# Side-chain choices for a nanobody against D-alanine--poly(phosphoribitol) ligase subunit 2

A serine at the start of a helix, flanked by an aspartate and an isoleucine, is the landmark of this site on D-alanine--poly(phosphoribitol) ligase subunit 2 from Bacteroidota. The binder is a 116-residue nanobody, numbered sequentially along its chain rather than by an antibody scheme. All structures and outcomes here are computed predictions, plausible but untested by experiment.

Target sequence: MEIKDFLKNEIKNLSFREVDDNESIIKSKLLDSISTVELIVAIEEYIGKKIPQHLIVEENFDTIENIVETIKKVEP

Starting nanobody: EVQLVESGGGLVQPGRSLTLSCAASGFLSDIDFVGWYRQAPGKQRELVAAIEDEKIKYADSVKGRFTISRDNAKNSIYLQMNSLRPEDTALYYCAAARLKPLQLYWGQGTQVTVSS

Co-folded model of the target and the binder:
């Protein structure tokens, strides 16, 4: 499964909304704190690695494109 | 920095109860999320119970059996587990998060084994 398709499915399951690649999901409050943590856990399980704490910041997780770029930093 | 330490795990018979505790060291003011996750051998981590402000969420598999609570005065998070089943066997992790700034903390986990 492609990473963007995975992210869209997870966000749809958590928010009951389909989002575009550049649509805000945290700043917009589309995801509450429970859903945000669930999304981070799902990403870690997908990539099989923990995301370093210094990368866990709002700007790295606010859109699908942000998350894709963040994952590249974890999977060199 | 916040450190989370779980305790209260152990080996119990089916139908019995356990209370898990999660002691936080460090300042937990403005924490938006507290919760418990679990991971059984060969399975992915799953949410068991969580609190956001006064909103509480439980996994369907534990509803009516498990109760999450938070004691801000003791800086602690609890999971009361009743009517335990072999399927509840897992490593249980305490988690805490705030959204601004985005920070996520995990404990090391405490093992719960439910077996005859």
């Amino acid at each position: 499964m492609e990473i963007k398709d995975f992210l869209k499915n997870e966000i749809k399951n958590l928010s009951f909304r389909e989002v575009d690649d550049n649509e805000s999901i945290i700043k917009s409050k589309l995801l509450d704190s429970i859903s945000t943590v669930e999304l981070i856990v799902a990403i870690e399980e997908y990539i099989g690695k923990k995301i370093p704490q210094h990368l866990i910041v709002e700007e790295n997780f606010d859109t699908i494109e942000n998350i894709v770029e963040t994952i590249k930093k974890v999977e060199p | 920095e916040v450190q989370l330490v779980e305790s209260g795990g152990g080996l119990v018979q089916p139908g019995r109860s356990l209370t898990l505790s999660c002691a936080a060291s460090g300042f937990l003011s403005d924490i938006d999320f507290v919760g418990w996750y679990r991971q059984a051998p060969g399975k992915q981590r799953e949410l068991v119970a969580a609190i956001e402000d006064e909103k509480i969420k439980y996994a369907d598999s534990v509803k009516g059996r498990f109760t999450i609570s938070r004691d801000n005065a003791k800086n602690s998070i609890y999971l009361q587990m009743n009517s335990l089943r072999p399927e509840d066997t897992a490593l249980y992790y305490c988690a805490a998060a705030r959204l601004k700034p985005l920070q996520l903390y995990w404990g090391q986990g405490t093992q719960v084994t439910v077996s005859s």

Each design is compared with the parent sequence, meaning the best one so far.

## The CDR2 edge and the CDR3 loop

The first design puts arginine in place of Lys55, a CDR2 residue that forms a salt bridge with target Asp32. Here's what that does to predicted affinity: it stays about the same. Arginine makes the same bridge, so either cation seems to serve, and the parent keeps lysine.

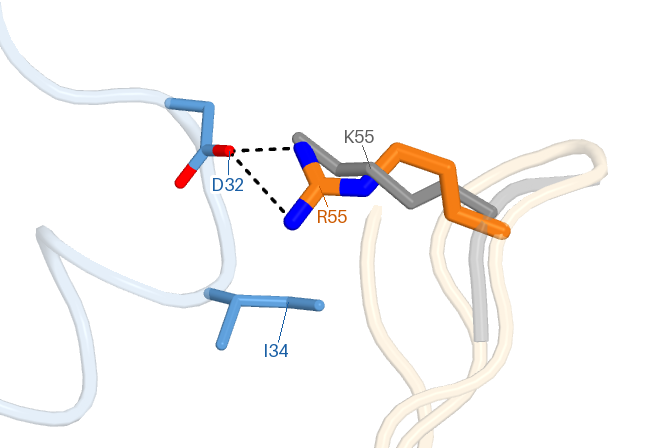
Arginine (orange) in place of Lys55 (gray), with target Asp32 and Ile34 in blue. Each close-up shows one of several predicted models, with close polar atoms joined by dashes; a bond that most other predictions lack is treated as absent in the text.

Next comes arginine in place of Leu102, which rests against target Ile56, Val57, Glu58 and Phe61 from CDR3. This binder is likely far looser than the parent. No reliable bound structure emerges, but a charged group plausibly suits this mostly nonpolar patch poorly.

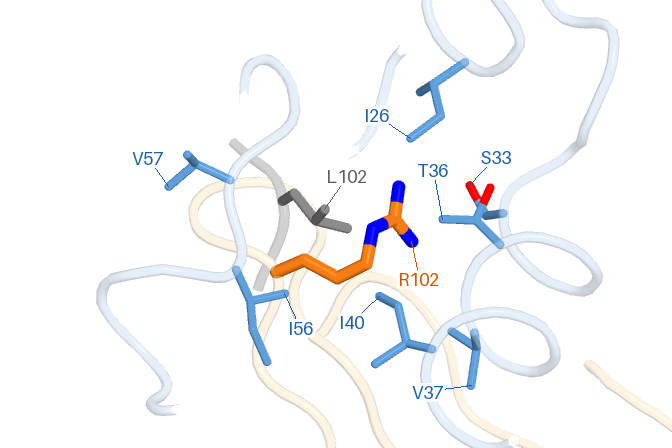
Arginine in place of Leu102, near target Ile40, Ile56 and Val57.

Aspartate in place of Leu99 changes a CDR3 residue lying against target Ser33 and Thr36. In silico, it should lower affinity. The aspartate only grazes Ser33, while binder Leu102 trades target Phe61 for Thr36. Lost packing is a likely cause, perhaps compounded by the charge of nearby target Asp32.

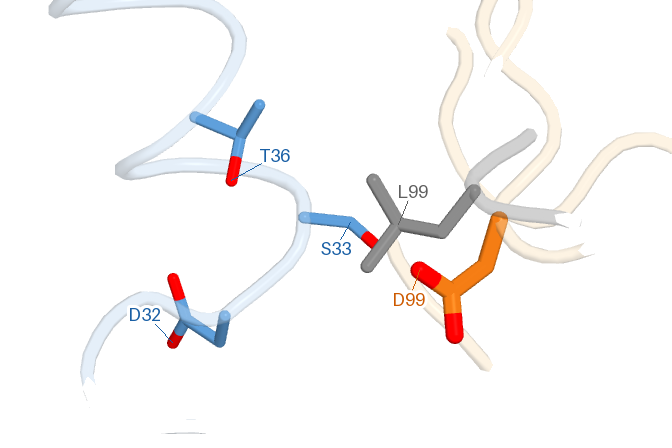
Aspartate in place of Leu99, beside target Asp32, Ser33 and Thr36.

Alanine in place of Gln103 shortens a CDR3 side chain that only brushes target Gln53. The predicted effect is a large rise in affinity, and this becomes the parent sequence. Alanine hardly reaches target Ile56, and binder Leu99 picks up target Asp32. These contacts don't explain so large a gain, though a smaller residue may let the loop settle better.

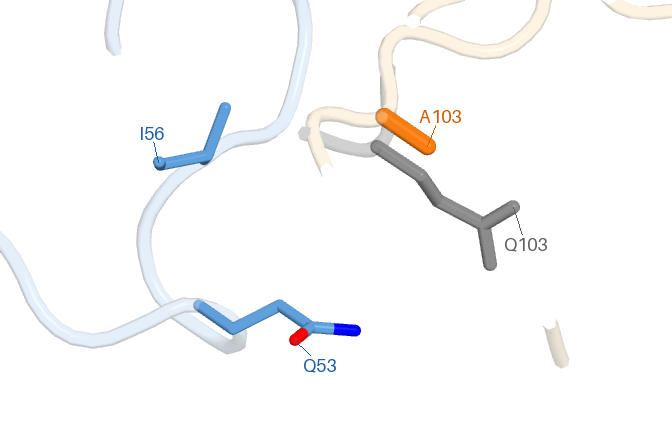
Alanine in place of Gln103, with target Gln53 and Ile56.

## CDR1 and CDR3 along the target helix

In CDR1, glutamate goes in place of Phe33, whose ring covers target Ser33, Ile34 and Val37. The design is expected to bind far more loosely than its parent. Glutamate still reaches Ile34 and Val37, but binder Tyr37 loses its hydrogen bond to target Glu38, among other shifts. Laying a carboxylate on nonpolar side chains is probably costly.

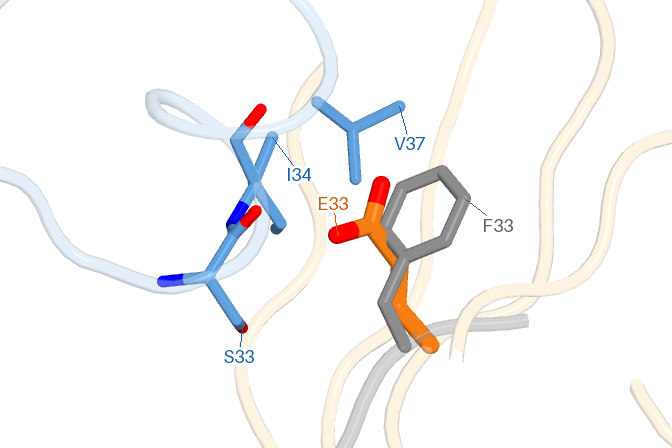
Glutamate in place of binder Phe33, facing target Ser33, Ile34 and Val37.

Asparagine in place of Leu104 alters the CDR3 contact with target Val37, Ile40 and Ile56. By computation, affinity should fall sharply. The complex is too uncertain to read contacts from, but an amide is presumably a poor partner for three aliphatic side chains.

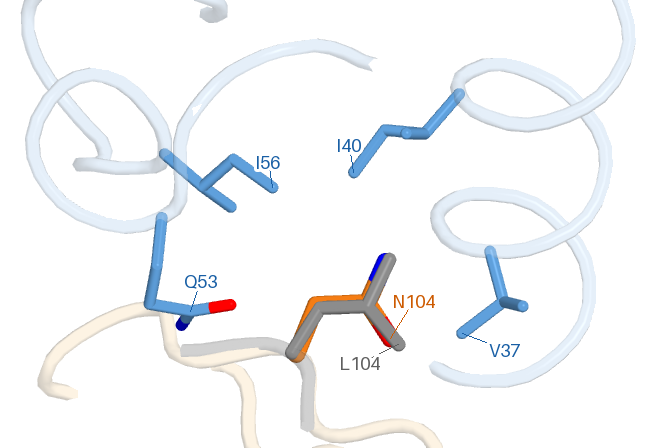
Asparagine in place of Leu104, near target Val37, Ile40 and Ile56.

Asparagine in place of Leu102 revisits the contact with target Ile56, Val57, Glu58 and Phe61. Here's the prediction: much weaker binding, with no dependable placement of the nanobody. Since a neutral polar residue fares as badly as arginine, the common problem appears to be losing leucine's hydrophobic surface.

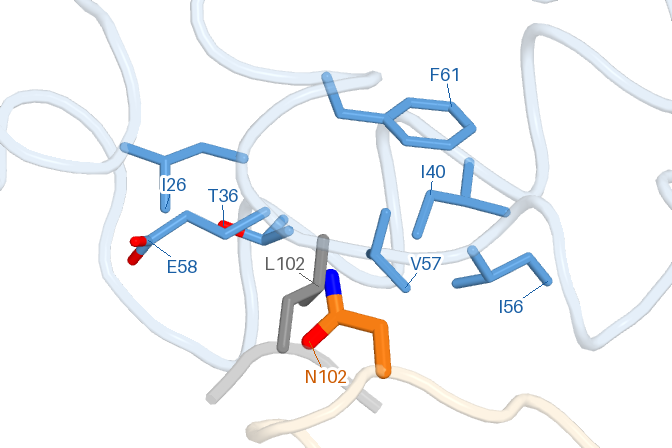
Asparagine in place of Leu102, with target Ile56, Val57, Glu58 and Phe61.

Glycine in place of Leu99 removes a side chain that now touches target Asp32, Ser33 and Thr36. The modelled binder is looser than the parent. Glycine's backbone hydrogen-bonds to Ser33, but the leucine's packing is gone, and binder Phe33 also loses touch with that serine. Together with the aspartate result, this suggests that nonpolar bulk is useful here.

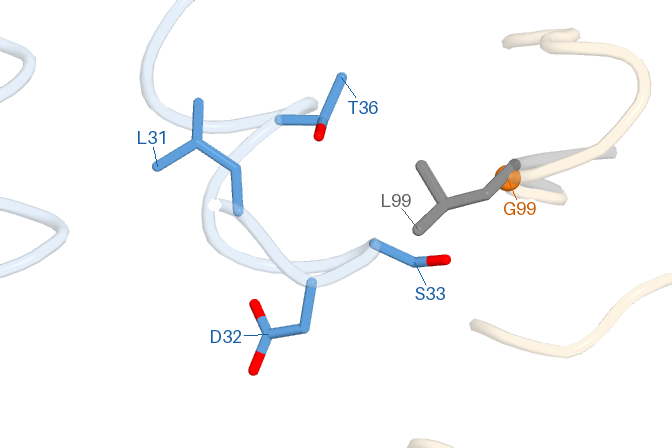
Glycine in place of Leu99, beside target Asp32, Ser33 and Thr36.

Leucine in place of Ala97 enlarges a CDR3 residue that scarcely meets target Val37. In silico, this should raise affinity, and it joins Ala103 in the parent sequence. Leucine lies against target Ser33, Thr36 and Val37, probably filling space that alanine leaves open. That seems to outweigh the contacts lost between binder Leu47 and target Glu38, and between binder Leu99 and target Asp32.

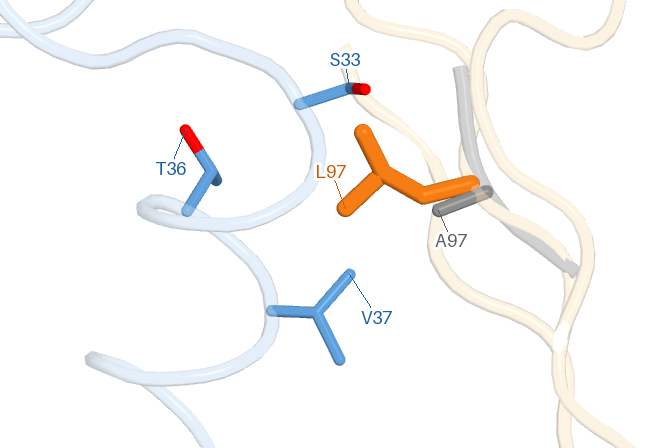
Leucine in place of Ala97, with target Ser33, Thr36 and Val37.

## The start of the helix and the patch around target Val37

Leucine in place of Glu52 replaces a CDR2 acid that packs against target Ile34 and the like-charged Asp32, and hydrogen-bonds to Ser33 and the backbone of Ser33 and Ile34. The mutation leaves predicted affinity about level, so it is not carried forward. Leucine keeps only the Ile34 packing, and relief from repulsion may roughly cancel the lost polar contacts.

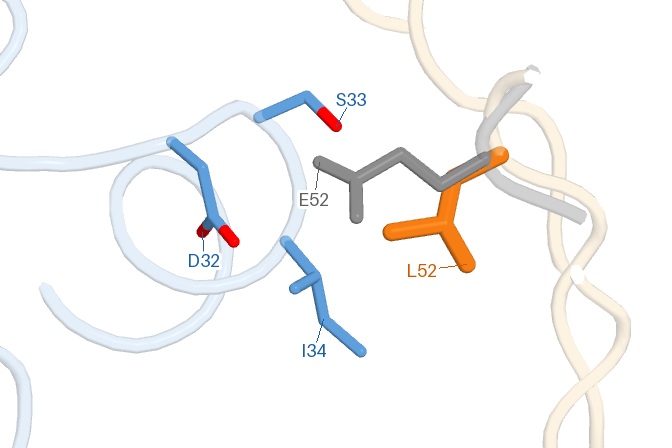
Leucine in place of Glu52, near target Asp32, Ser33 and Ile34.

Histidine in place of Leu104 brings a polar ring to the contact with target Val37, Ile40 and Ile56. Binding is expected to be far looser than the parent's. Histidine keeps both isoleucines but misses Val37, and binder Tyr105 leaves target Gln53. Both polarity and shape may count against it.

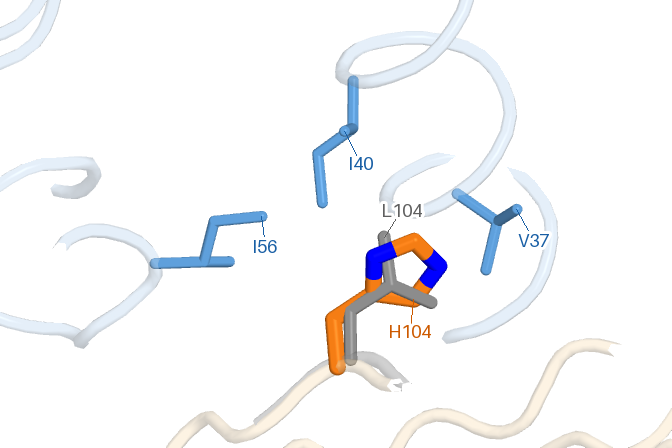
Histidine in place of Leu104, facing target Val37, Ile40 and Ile56.

Glutamate in place of Phe33 comes up again, now in the parent carrying Leu97, where the ring still covers target Ser33, Ile34 and Val37. Computed affinity drops steeply. This time glutamate keeps Ser33 and Ile34 but loses Val37, and binder Tyr37 parts from target Glu38 and Val41. A penalty in both backgrounds suggests that this surface disfavors the acid itself.

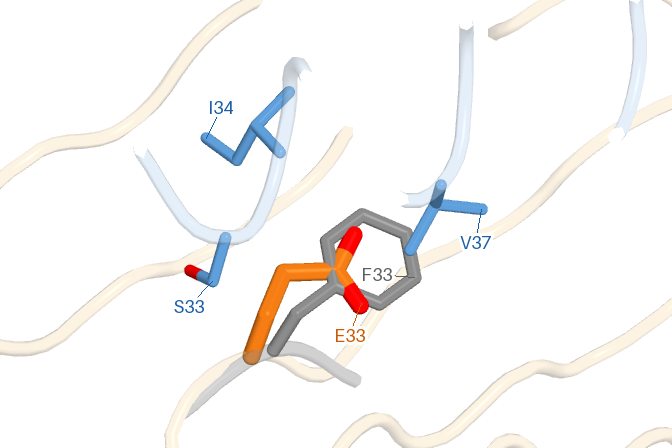
Glutamate in place of binder Phe33, with target Ser33, Ile34 and Val37.

Asparagine in place of Glu52 puts a neutral amide where the acid hydrogen-bonds to target Ser33 and Ile34, close to Asp32. Here's what it does in the model: affinity rises, and the parent sequence now carries Asn52. Asparagine keeps a hydrogen bond to Ser33 and packs against Ile34, while binder Leu47 and Ala50 regain target contacts. Shedding the charge while staying polar probably helps, although binder Glu54 now sits near target Asp32.

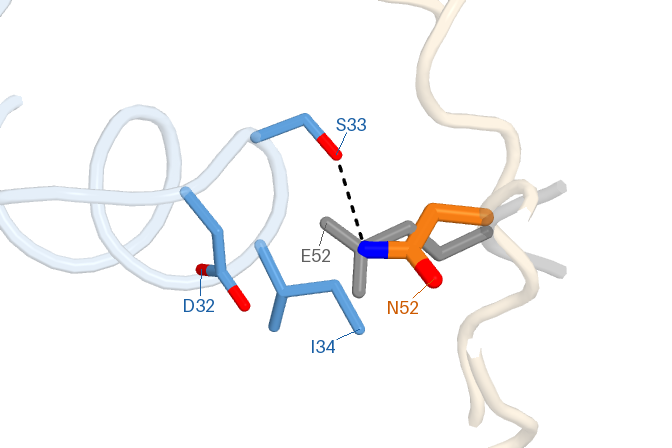
Asparagine in place of Glu52, beside target Asp32, Ser33 and Ile34.

Phenylalanine in place of Leu104 offers target Val37, Ile40 and Ile56 a larger hydrophobic partner. The prediction is a looser binder than the parent, though the loss is smaller than with asparagine or histidine. The ring touches all three residues and its backbone hydrogen-bonds to target Gln53, so the contacts don't explain the drop. Leucine's branched shape may simply fit better.

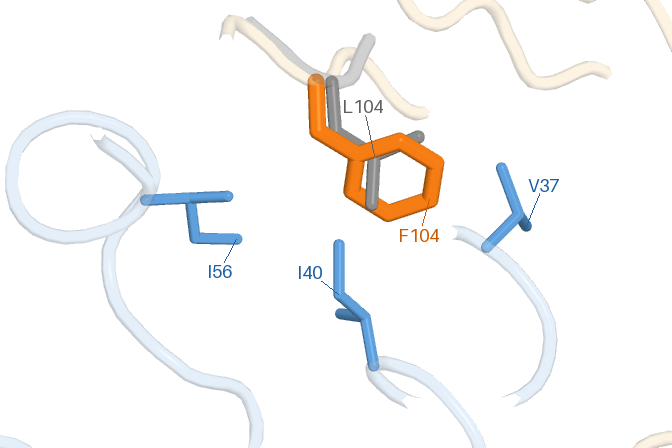
Phenylalanine in place of Leu104, with target Val37, Ile40 and Ile56.

Methionine in place of Phe33 swaps the ring on target Ser33, Ile34 and Val37 for a flexible chain. In silico, affinity should hardly change, and phenylalanine stays. Methionine covers the same residues, although binder Asp32 and Tyr37 lose hydrogen bonds to the target. Nonpolar coverage seems to matter more here than aromaticity.

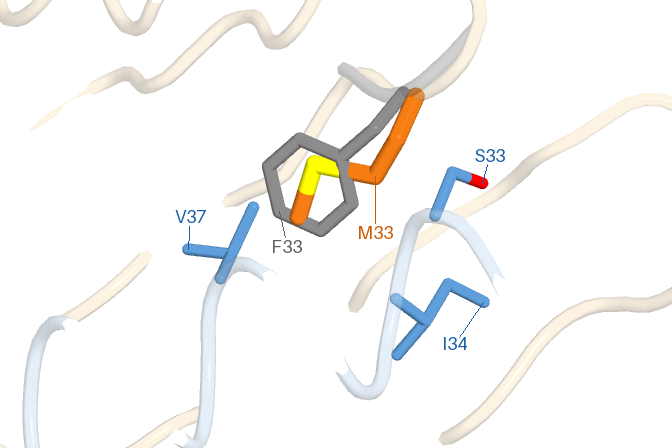
Methionine in place of binder Phe33, facing target Ser33, Ile34 and Val37.

Histidine in place of Asn52 changes the residue that hydrogen-bonds to target Ser33 and leans on Ile34. Predicted affinity stays about where it is, so the parent keeps asparagine. Histidine retains only the Ile34 contact, which suggests that being polar without a negative charge matters more than that particular hydrogen bond.

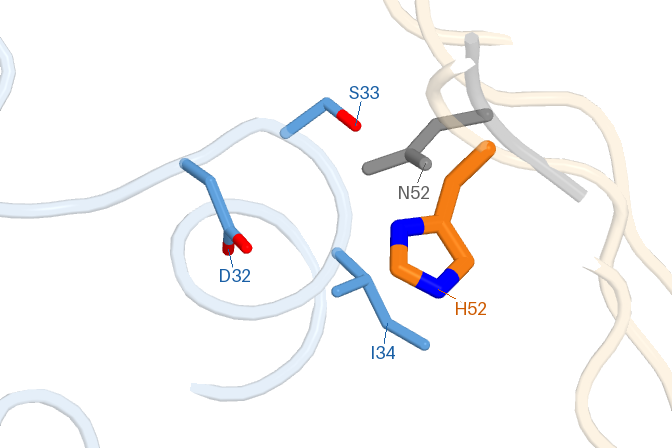
Histidine in place of Asn52, near target Asp32, Ser33 and Ile34.

## The interface as a whole

The best design carries asparagine in place of Glu52, leucine in place of Ala97 and alanine in place of Gln103. It is predicted to bind far better than the starting nanobody, with a confidently modelled interface.

Final nanobody: EVQLVESGGGLVQPGRSLTLSCAASGFLSDIDFVGWYRQAPGKQRELVAAINDEKIKYADSVKGRFTISRDNAKNSIYLQMNSLRPEDTALYYCAALRLKPLALYWGQGTQVTVSS

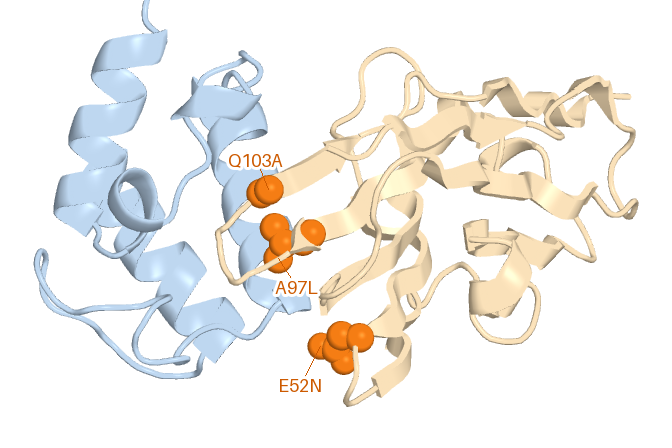
The final complex, with the target in pale blue, the binder in pale orange and the side chains that differ from the start as orange spheres.

The predictions favor a hydrophobic center built on binder Leu102, against target Ile56 and Val57, and binder Leu104, against target Val37, Ile40 and Ile56. Toward the start of the target helix, they favor leucines at binder positions 97 and 99 and phenylalanine or methionine at 33. Binder position 103 does better with alanine than glutamine, and 52 with a polar, nonacidic residue such as asparagine or histidine. Lysine and arginine serve equally at 55. Framework Tyr37, Arg45 and Trp106 surround target Val41, with Arg45 bridging to target Glu44 and Glu45, but no design tests their contribution.

The same predictions argue against polar or charged residues at binder positions 102 and 104, an aromatic ring at 104, an acid at 33 or 99, and removing the side chain at 99.